# Binder design against a PIN domain protein from Bernardetia

The target is a putative nucleic acid-binding protein from Bernardetia that contains a PIN domain.

Target sequence: MKPTLFDTDTLSFFLRNENKNEKKVTQKINEYLKEHEKFTISIITYYELLNGLYFGDSEERTTEIELLLNNHTILPLSKKAAQKAAQIYTKLRSEGNSIAHNDILIAATAIVENLVLITNNNKHFDRIEELKTENWTK

Starting minibinder: SRAQARRIARVLRILARLPGRVRARAAVAPPAQGRQLRREARVVDTLYQRMQRVQAVSRRGEDPINADIQLGKTEGIIEQTELDMQ

Folding the sequences together gives this model.
């Protein structure tokens, strides 16, 4: 399997203690981790997750998730990714398209790090030409 | 599988002793580090019960993919907790 960047939704499947209804995604996550040992997320995805945890979850759940994620790769927002994000934003705006800033930053991280973004929201990202995506829910 | 069953059993043996080791380290650590380690020990307490349930399911020959995922997550938490104790 190619090196990937997980989006927030894909990460949520990994964080669940059990979810038999999402069998295909869970199987692909397991296969990926057998080959690569660790998955990768953006610092932006990590920030988004912490927003939810600090707002509404227990101290124990927050600690568990921080322990889990510290065992995996969390990529910082690099200068190259910020420059790429600005280019993507400017192009999308000139085309009349709107994508959330956090999604643009995540996409830019995947592009500059040469990672495939795993997402089930392909419509959000299809307008970003340089971005490779896969949907593991299908 | 027999390999997965051995892996679950090994993890359970580690989890049986790990919370006590973490709390012992917390008792002699600086206050902020001690508070963090005690939070981690409580997380490890919950992992023991969770892995016991995984073991029961695995003994019935059920859900080997979930068992692999839960093992990997638990082993990762063990590793990170060990690093936090130095």
């Amino acid at each position: 399997m190619k090196p990937t960047l997980f989006d927030t939704d894909t990460l949520s499947f990994f964080l669940r203690n059990e979810n038999k209804n999402e069998k295909k995604v869970t199987q692909k996550i397991n296969e990926y981790l057998k080959e690569h040992e660790k998955f990768t997320i953006s610092i932006i995805t990590y920030y988004e997750l912490l927003n939810g945890l600090y707002f509404g979850d227990s101290e124990e759940r927050t600690t568990e998730i921080e322990l889990l994620l510290n065992n995996h790769t969390i990529l910082p927002l690099s200068k190259k990714a910020a420059q790429k994000a600005a280019q993507i934003y400017t192009k999308l705006r000139s085309e009349g398209n709107s994508i959330a800033h956090n999604d643009i930053l995540i996409a830019a991280t995947a592009i500059v790090e040469n990672l495939v973004l795993i997402t089930n929201n392909n419509k959000h990202f299809d307008r970003i030409e340089e971005l490779k995506t896969e949907n593991w829910t299908k | 599988s027999r390999a997965q069953a051995r892996r679950i059993a090994r993890v359970l043996r580690i989890l049986a002793r790990l919370p006590g080791r973490v709390r012992a380290r917390a008792a002699v650590a600086p206050p902020a580090q001690g508070r963090q380690l005690r939070r981690e020990a409580r997380v490890v307490d919950t992992l023991y019960q969770r892995m016991q349930r995984v073991q029961a399911v695995s003994r019935r020959g059920e859900d080997p993919i979930n068992a692999d995922i839960q093992l990997g997550k638990t082993e990762g938490i063990i590793e990170q907790t060990e690093l936090d104790m130095q």

All structures and binding outcomes here come from computer prediction, and none is measured in an experiment.

## Contacts along binder helices 2 and 3

The first candidate combines E40R, R50W, K73Y and Q80G, after which the binder is predicted to bind far more loosely than the starting design, our initial reference. On binder helix 2, Glu40 originally lies against target Leu67, and Arg50 forms a salt bridge with target Glu64. On helix 3, Lys73 hydrogen-bonds to the backbone of target Phe14 and Arg16, while Gln80 rests on target Leu67 and Asn70. The candidate cannot be placed reliably, and no single replacement can be blamed.

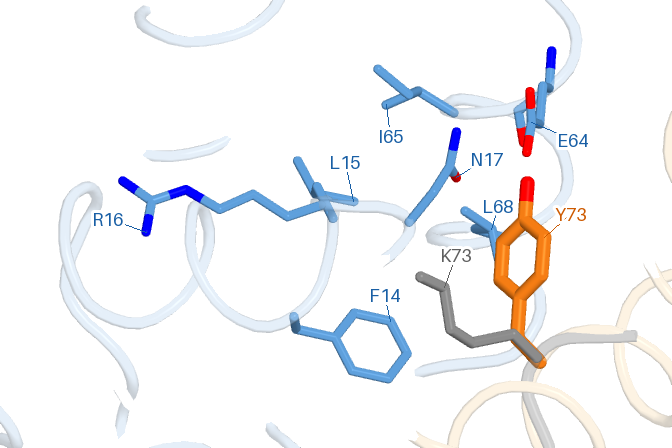
K73Y laid onto the reference pose near target Phe14, Arg16 and Leu68, with the old side chain gray, the new one orange and target residues blue. In every panel, a dashed line is a polar contact in that particular model; some don't hold up in repeat predictions, and the text doesn't count them.

For D68N with Q70V, predicted binding stays about level. On helix 3, residue 68 trades a salt bridge with target Lys34 for a hydrogen bond to target Asn30. Val70 cannot make the glutamine's hydrogen bond to the backbone of target Asn17 and only grazes that residue. Binder Arg39 also loses its salt bridge with target Glu59. These polar links appear dispensable or replaceable, and the reference stays.

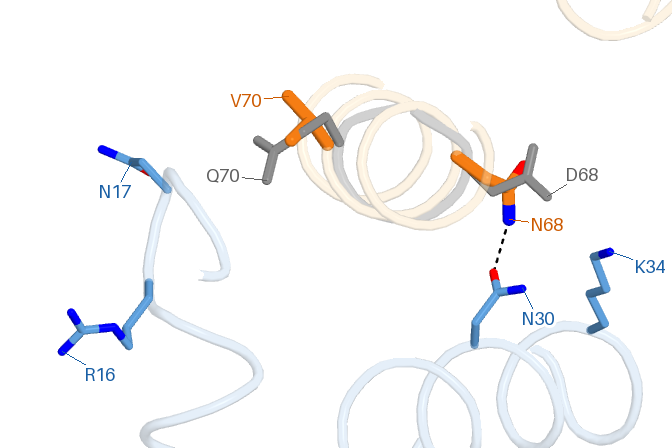
D68N and Q70V with target Asn17, Asn30 and Lys34.

Our model suggests that R42S hinders recognition of the target. In the reference, this helix 2 arginine forms salt bridges with target Glu59 and Glu60, while the candidate has no dependable bound position. Serine is short and neutral, so it probably leaves that acidic patch without a partner.

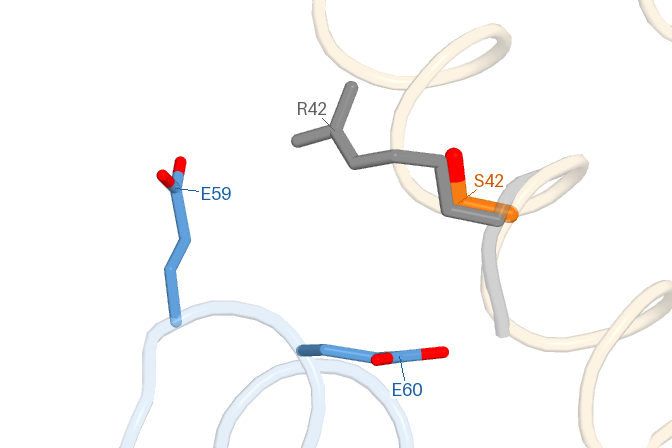
R42S with target Glu59 and Glu60.

After E79D, the binder is expected to bind as before. Glu79, on helix 3, only brushes target Asn71, and the shorter aspartate makes no lasting contact. Binder Gln70 also loses its backbone hydrogen bond to target Asn17, at no evident cost. The reference is unchanged.

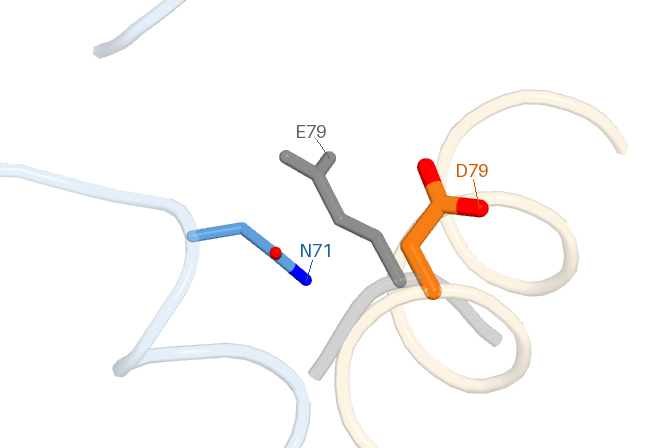
E79D with target Asn71.

With K73Q, predicted binding moves upward, and this candidate becomes the reference. Like lysine, glutamine lies against target Phe14 and Leu68 and hydrogen-bonds to the Phe14 backbone, though the bond to target Arg16 goes. Binder Ile69 gains contact with target Phe14, while the links from binder Arg39 to target Glu59 and binder Gln70 to target Asn17 lapse. A neutral hydrogen-bond donor may sit more comfortably among these nonpolar side chains.

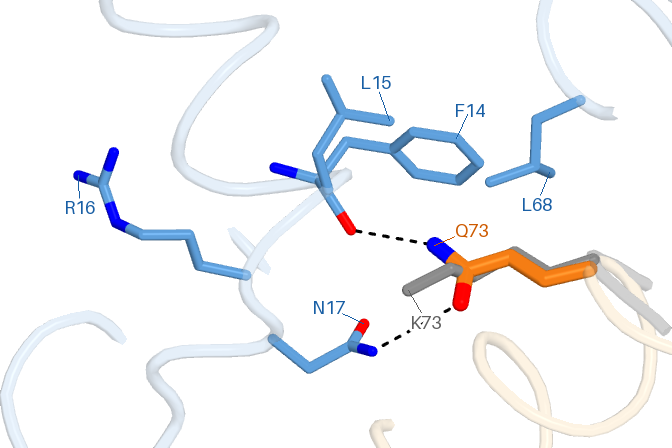
K73Q with target Phe14, Arg16 and Leu68.

The model suggests that R42M, R50H, I65V and D84F together severely hinder recognition. In the reference, binder Arg42 and Arg50 pair with target Glu59 and Glu64, Ile65 lies against target Thr26, Gln27 and Asn30, and Asp84 skims target Leu67. No trustworthy complex emerges for the candidate. Removing both arginines opposite an acidic surface is a plausible cause, but the replacements cannot be separated.

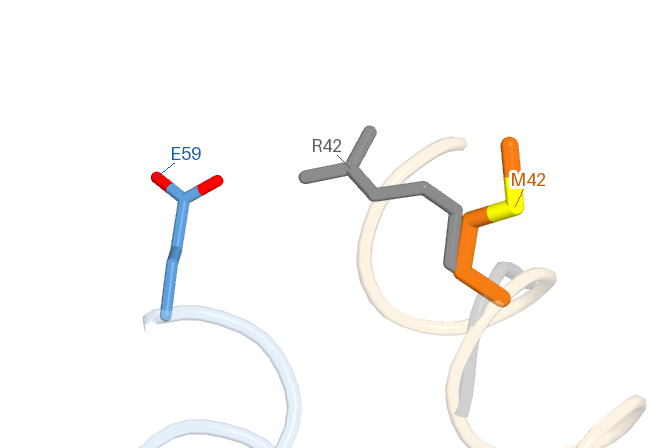
R42M laid onto the reference pose beside target Glu59.

After R50F alone, the binder is predicted to bind far more loosely, and its position on the target becomes uncertain. Binder Arg50 sits close to the like charge of target Arg61 but pairs with target Glu64. Phenylalanine removes both the possible repulsion and the salt bridge, so the bridge seems to matter much more. This could also help explain the earlier candidates carrying Trp50 and His50.

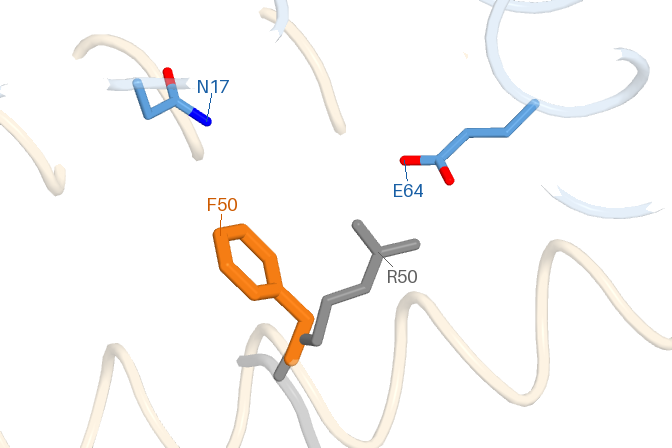
R50F laid onto the reference pose near target Asn17 and Glu64.

For Q73E, predicted binding falls steeply. Glutamate still touches target Leu68 but loses both the contact with target Phe14 and the hydrogen bond to its backbone. Binder Ile65 also leaves target Asn30, and the backbone of binder Gly76 loses a hydrogen bond to target Asn71. Glutamate resembles glutamine in shape but cannot donate a hydrogen bond to a backbone carbonyl, which probably accounts for the drop.

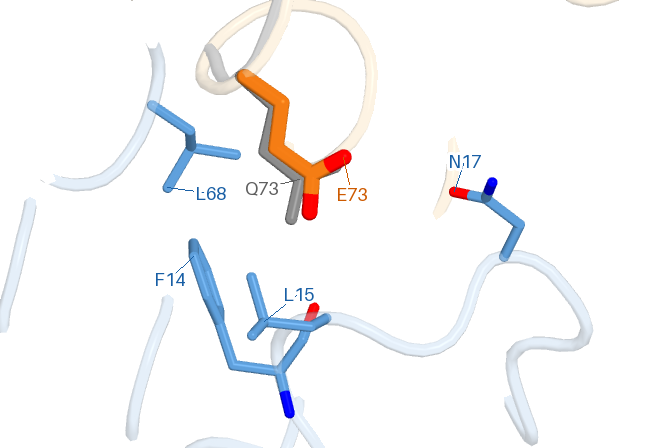
Q73E with target Phe14 and Leu68.

## The helix 3 face and neighboring positions

Our model suggests that V57A enhances recognition, making this candidate the reference. Neither valine nor alanine at this helix 2 position keeps contact with the target. Elsewhere, binder Thr46 gains a hydrogen bond to target Glu60, and binder Ile65 slips off target Thr26. The effect is presumably indirect, and the contacts do not establish its cause.

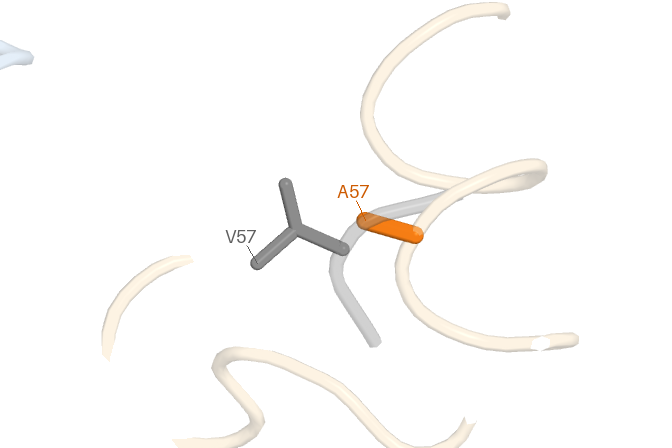
V57A, with no target residue close enough to be drawn.

After A5R, I65D, I77S and E79G, the binder is expected to bind much more weakly, with no convincing placement. In the reference, Ala5 on helix 1 has no lasting target contact, Ile65 meets target Gln27, and Glu79 grazes target Asn71. Binder Ile77 covers target Leu67 and Leu68. Serine could leave those leucines exposed, and glycine could loosen helix 3, but neither effect is isolated.

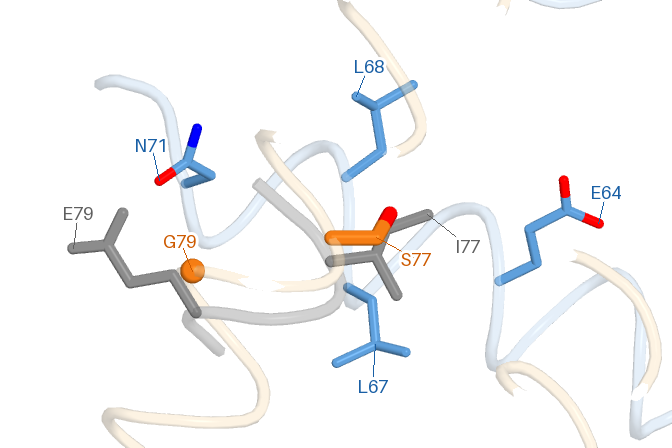
I77S and E79G with target Leu67, Leu68 and Asn71.

For I65E with Q80E, the predicted direction is upward, and both replacements enter the reference. Binder Glu65 keeps the isoleucine's contact with target Gln27. Binder Glu80 stays against target Leu67 and Asn70 and adds a hydrogen bond to target Asn71, as does neighboring binder Glu79. Carboxylates are good partners for an asparagine amide, which may contribute, though the gain belongs to the pair of replacements.

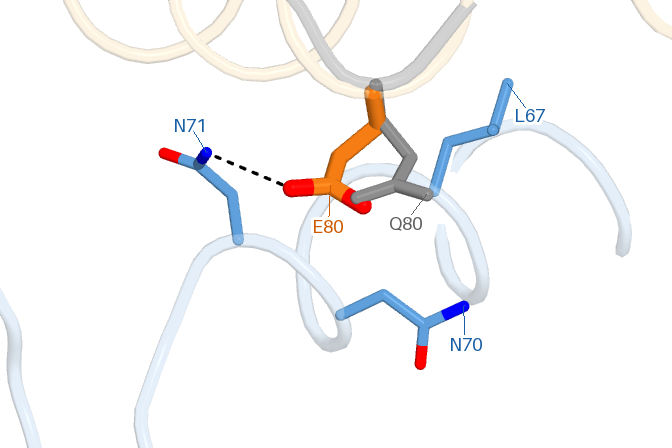
Q80E with target Leu67, Asn70 and Asn71.

The model suggests that R50Q, D68P, I69L and I77A strongly hinder recognition. Beforehand, binder Arg50 pairs with target Glu64, Asp68 bonds to target Asn30 and Lys34, Ile69 rests on target Phe14, Thr26 and Asn30, and Ile77 covers target Leu67 and Leu68. Afterward, no binding arrangement is reliable. The lost charges, a proline within helix 3 and reduced nonpolar bulk at position 77 could each contribute.

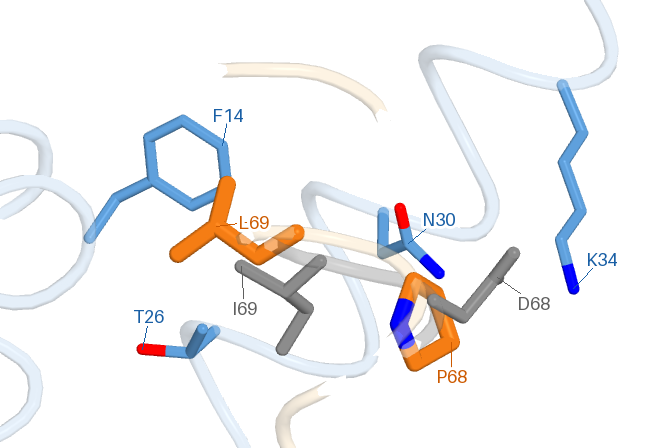
I69L and D68P laid onto the reference pose near target Phe14, Thr26, Asn30 and Lys34.

After N66Q, Q73K, E80Q and T81V, the binder is predicted to bind tighter, and all four are carried forward. On helix 3, Gln66 preserves a hydrogen bond to target Asn17, and the restored Lys73 keeps the contacts with target Phe14 and Leu68, including the backbone hydrogen bond. The restored Gln80 gives up target Asn71, and binder Ile69 leaves target Phe14. Binder Val81 settles against target Leu67, which threonine only skimmed, and binder Val43 also gains contact there. Better nonpolar coverage of that leucine may explain the gain, but no replacement is tested alone.

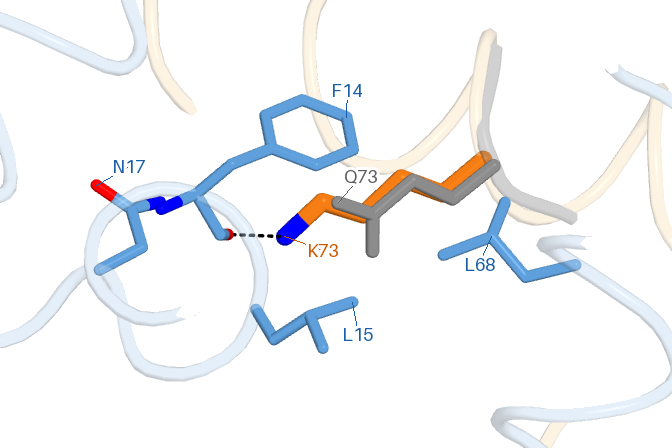
Q73K with target Phe14, Asn17 and Leu68.

## Around the target helix from Glu59 to Asn71

With I77K, predicted binding drops sharply. Binder Ile77 nestles against target Leu67 and Leu68, whereas the lysine candidate finds no credible bound position. A charged side chain is probably a poor cover for this hydrophobic patch, even with acidic target residues nearby.

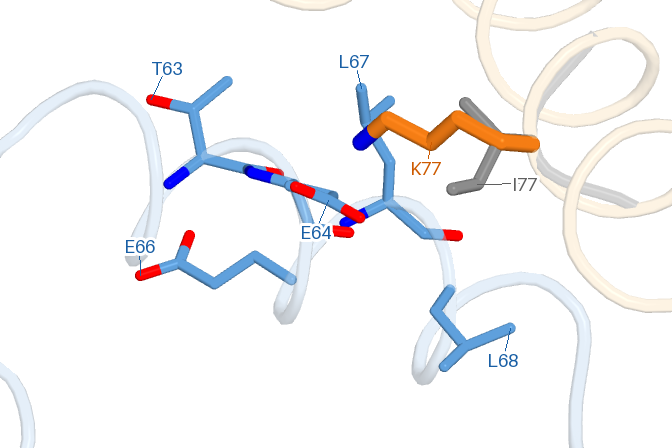
I77K laid onto the reference pose near target Glu64, Leu67 and Leu68.

Our model suggests that K73E greatly hinders recognition. This time glutamate stays against both target Phe14 and Leu68, but the hydrogen bond to the Phe14 backbone again disappears. Binder Glu79 also loses its bond to target Asn71. Since lysine and glutamine both serve here, the position appears to need a hydrogen-bond donor without negative charge.

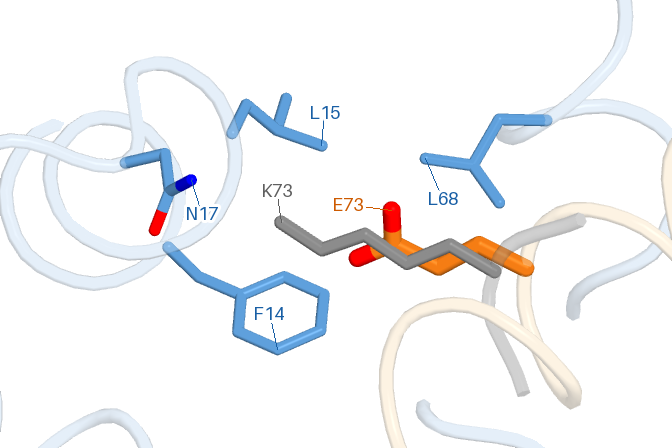
K73E with target Phe14 and Leu68.

After R39M, the binder is expected to bind about as before, so the reference stands. On helix 2, Arg39 lies against target Glu59 without a salt bridge, and methionine extends that contact to target Glu60 and Thr63. Binder Arg42 switches its salt bridge from target Glu59 to Glu60, while binder Val43 loses target Leu67 and binder Glu79 loses its bond to target Asn71. Gains and losses may cancel, and charge at position 39 seems unnecessary.

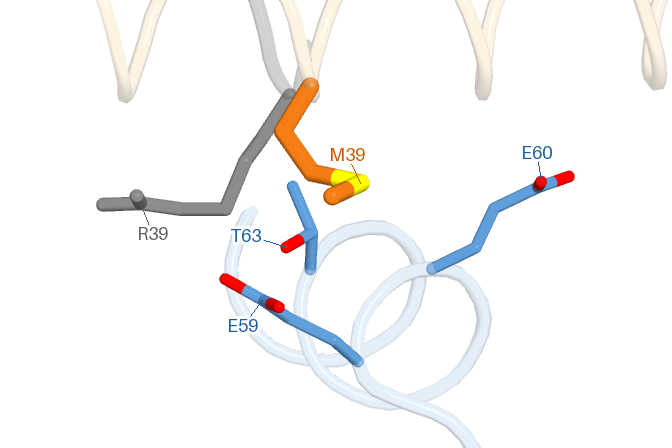
R39M with target Glu59, Glu60 and Thr63.

For E40D with I77Y, predicted binding falls a long way, and the candidate cannot be positioned with confidence. Both original binder residues touch target Leu67, and Ile77 also meets target Leu68. Aspartate shortens the reach of position 40, while tyrosine may be too bulky for the space isoleucine fills. Either could be responsible.

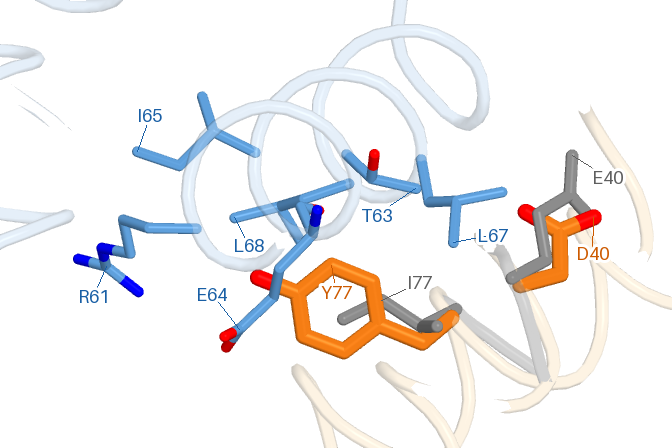
I77Y and E40D laid onto the reference pose near target Glu64, Leu67 and Leu68.

The model suggests that E65D has little effect on recognition, and Glu65 is retained. The shorter aspartate still rests on target Gln27 but lacks the hydrogen bond that glutamate makes to it in the current reference. That bond seems to add little, and Asp65 is unlikely to be the main cause of the earlier drop in the candidate that also carried I77S.

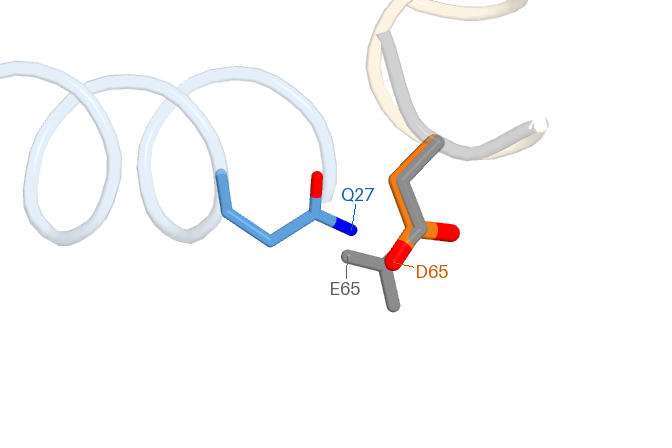
E65D with target Gln27.

After T46H and Q80Y, the binder is predicted to bind more loosely. Binder Thr46 hydrogen-bonds to target Glu60, which histidine only brushes. Binder Tyr80 keeps the contacts with target Leu67 and Asn70. Elsewhere, binder Glu79 loses its bond to target Asn71, and binder Arg42 gains contact with target Glu60. The lost hydrogen bonds or the added bulk may be responsible, and neither replacement is kept.

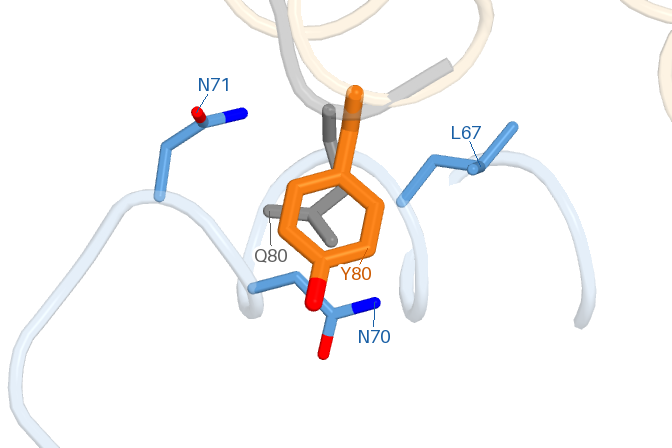
Q80Y with target Leu67, Asn70 and Asn71.

## The complete interface

The best design overall is the reference reached with N66Q, Q73K, E80Q and T81V. Because positions 73 and 80 return to their original residues, it differs from the start by V57A, I65E, N66Q and T81V. It is predicted to bind far better than the starting design, and its interface is modelled with confidence.

Final sequence: SRAQARRIARVLRILARLPGRVRARAAVAPPAQGRQLRREARVVDTLYQRMQRVQAASRRGEDPEQADIQLGKTEGIIEQVELDMQ

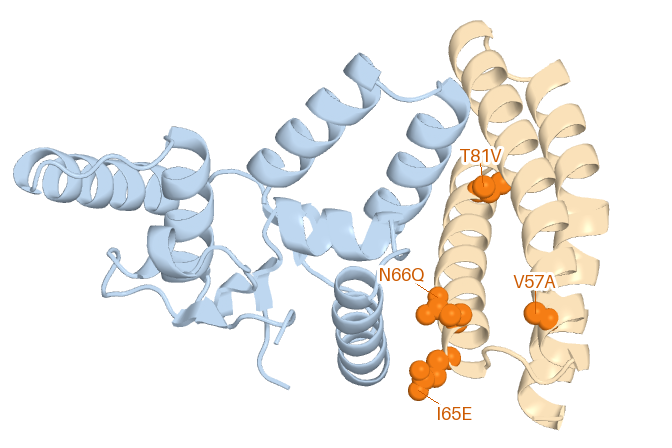
The whole final complex, with the target pale blue, the binder pale orange and side chains that differ from the start as orange spheres.

The predictions favor compact nonpolar side chains over target Leu67 and Leu68. Binder Ile77 is central, with Val43 and Val81 alongside. Lysine at 77 is strongly disfavored, and candidates carrying serine, alanine or tyrosine there also fare poorly, though always with other replacements.

At binder position 73, the predictions favor a long hydrogen-bond donor, lysine or glutamine, that lies against target Phe14 and Leu68 and reaches the Phe14 backbone. Glutamate is disfavored in both backgrounds tested.

Opposite the target's acidic patch, they favor binder Arg42 near target Glu59 and Glu60, and binder Arg50 paired with target Glu64. Every candidate lacking either arginine is predicted to bind more weakly. Binder Thr46 adds a hydrogen bond to target Glu60, though its value is not isolated.

Binder positions 39, 65, 68, 70 and 79 accept some change with little predicted cost, and position 80 carries either glutamine or glutamate in improved candidates. The predictions favor exploring these positions while preserving the cover over the leucines, the donor at 73 and both arginines.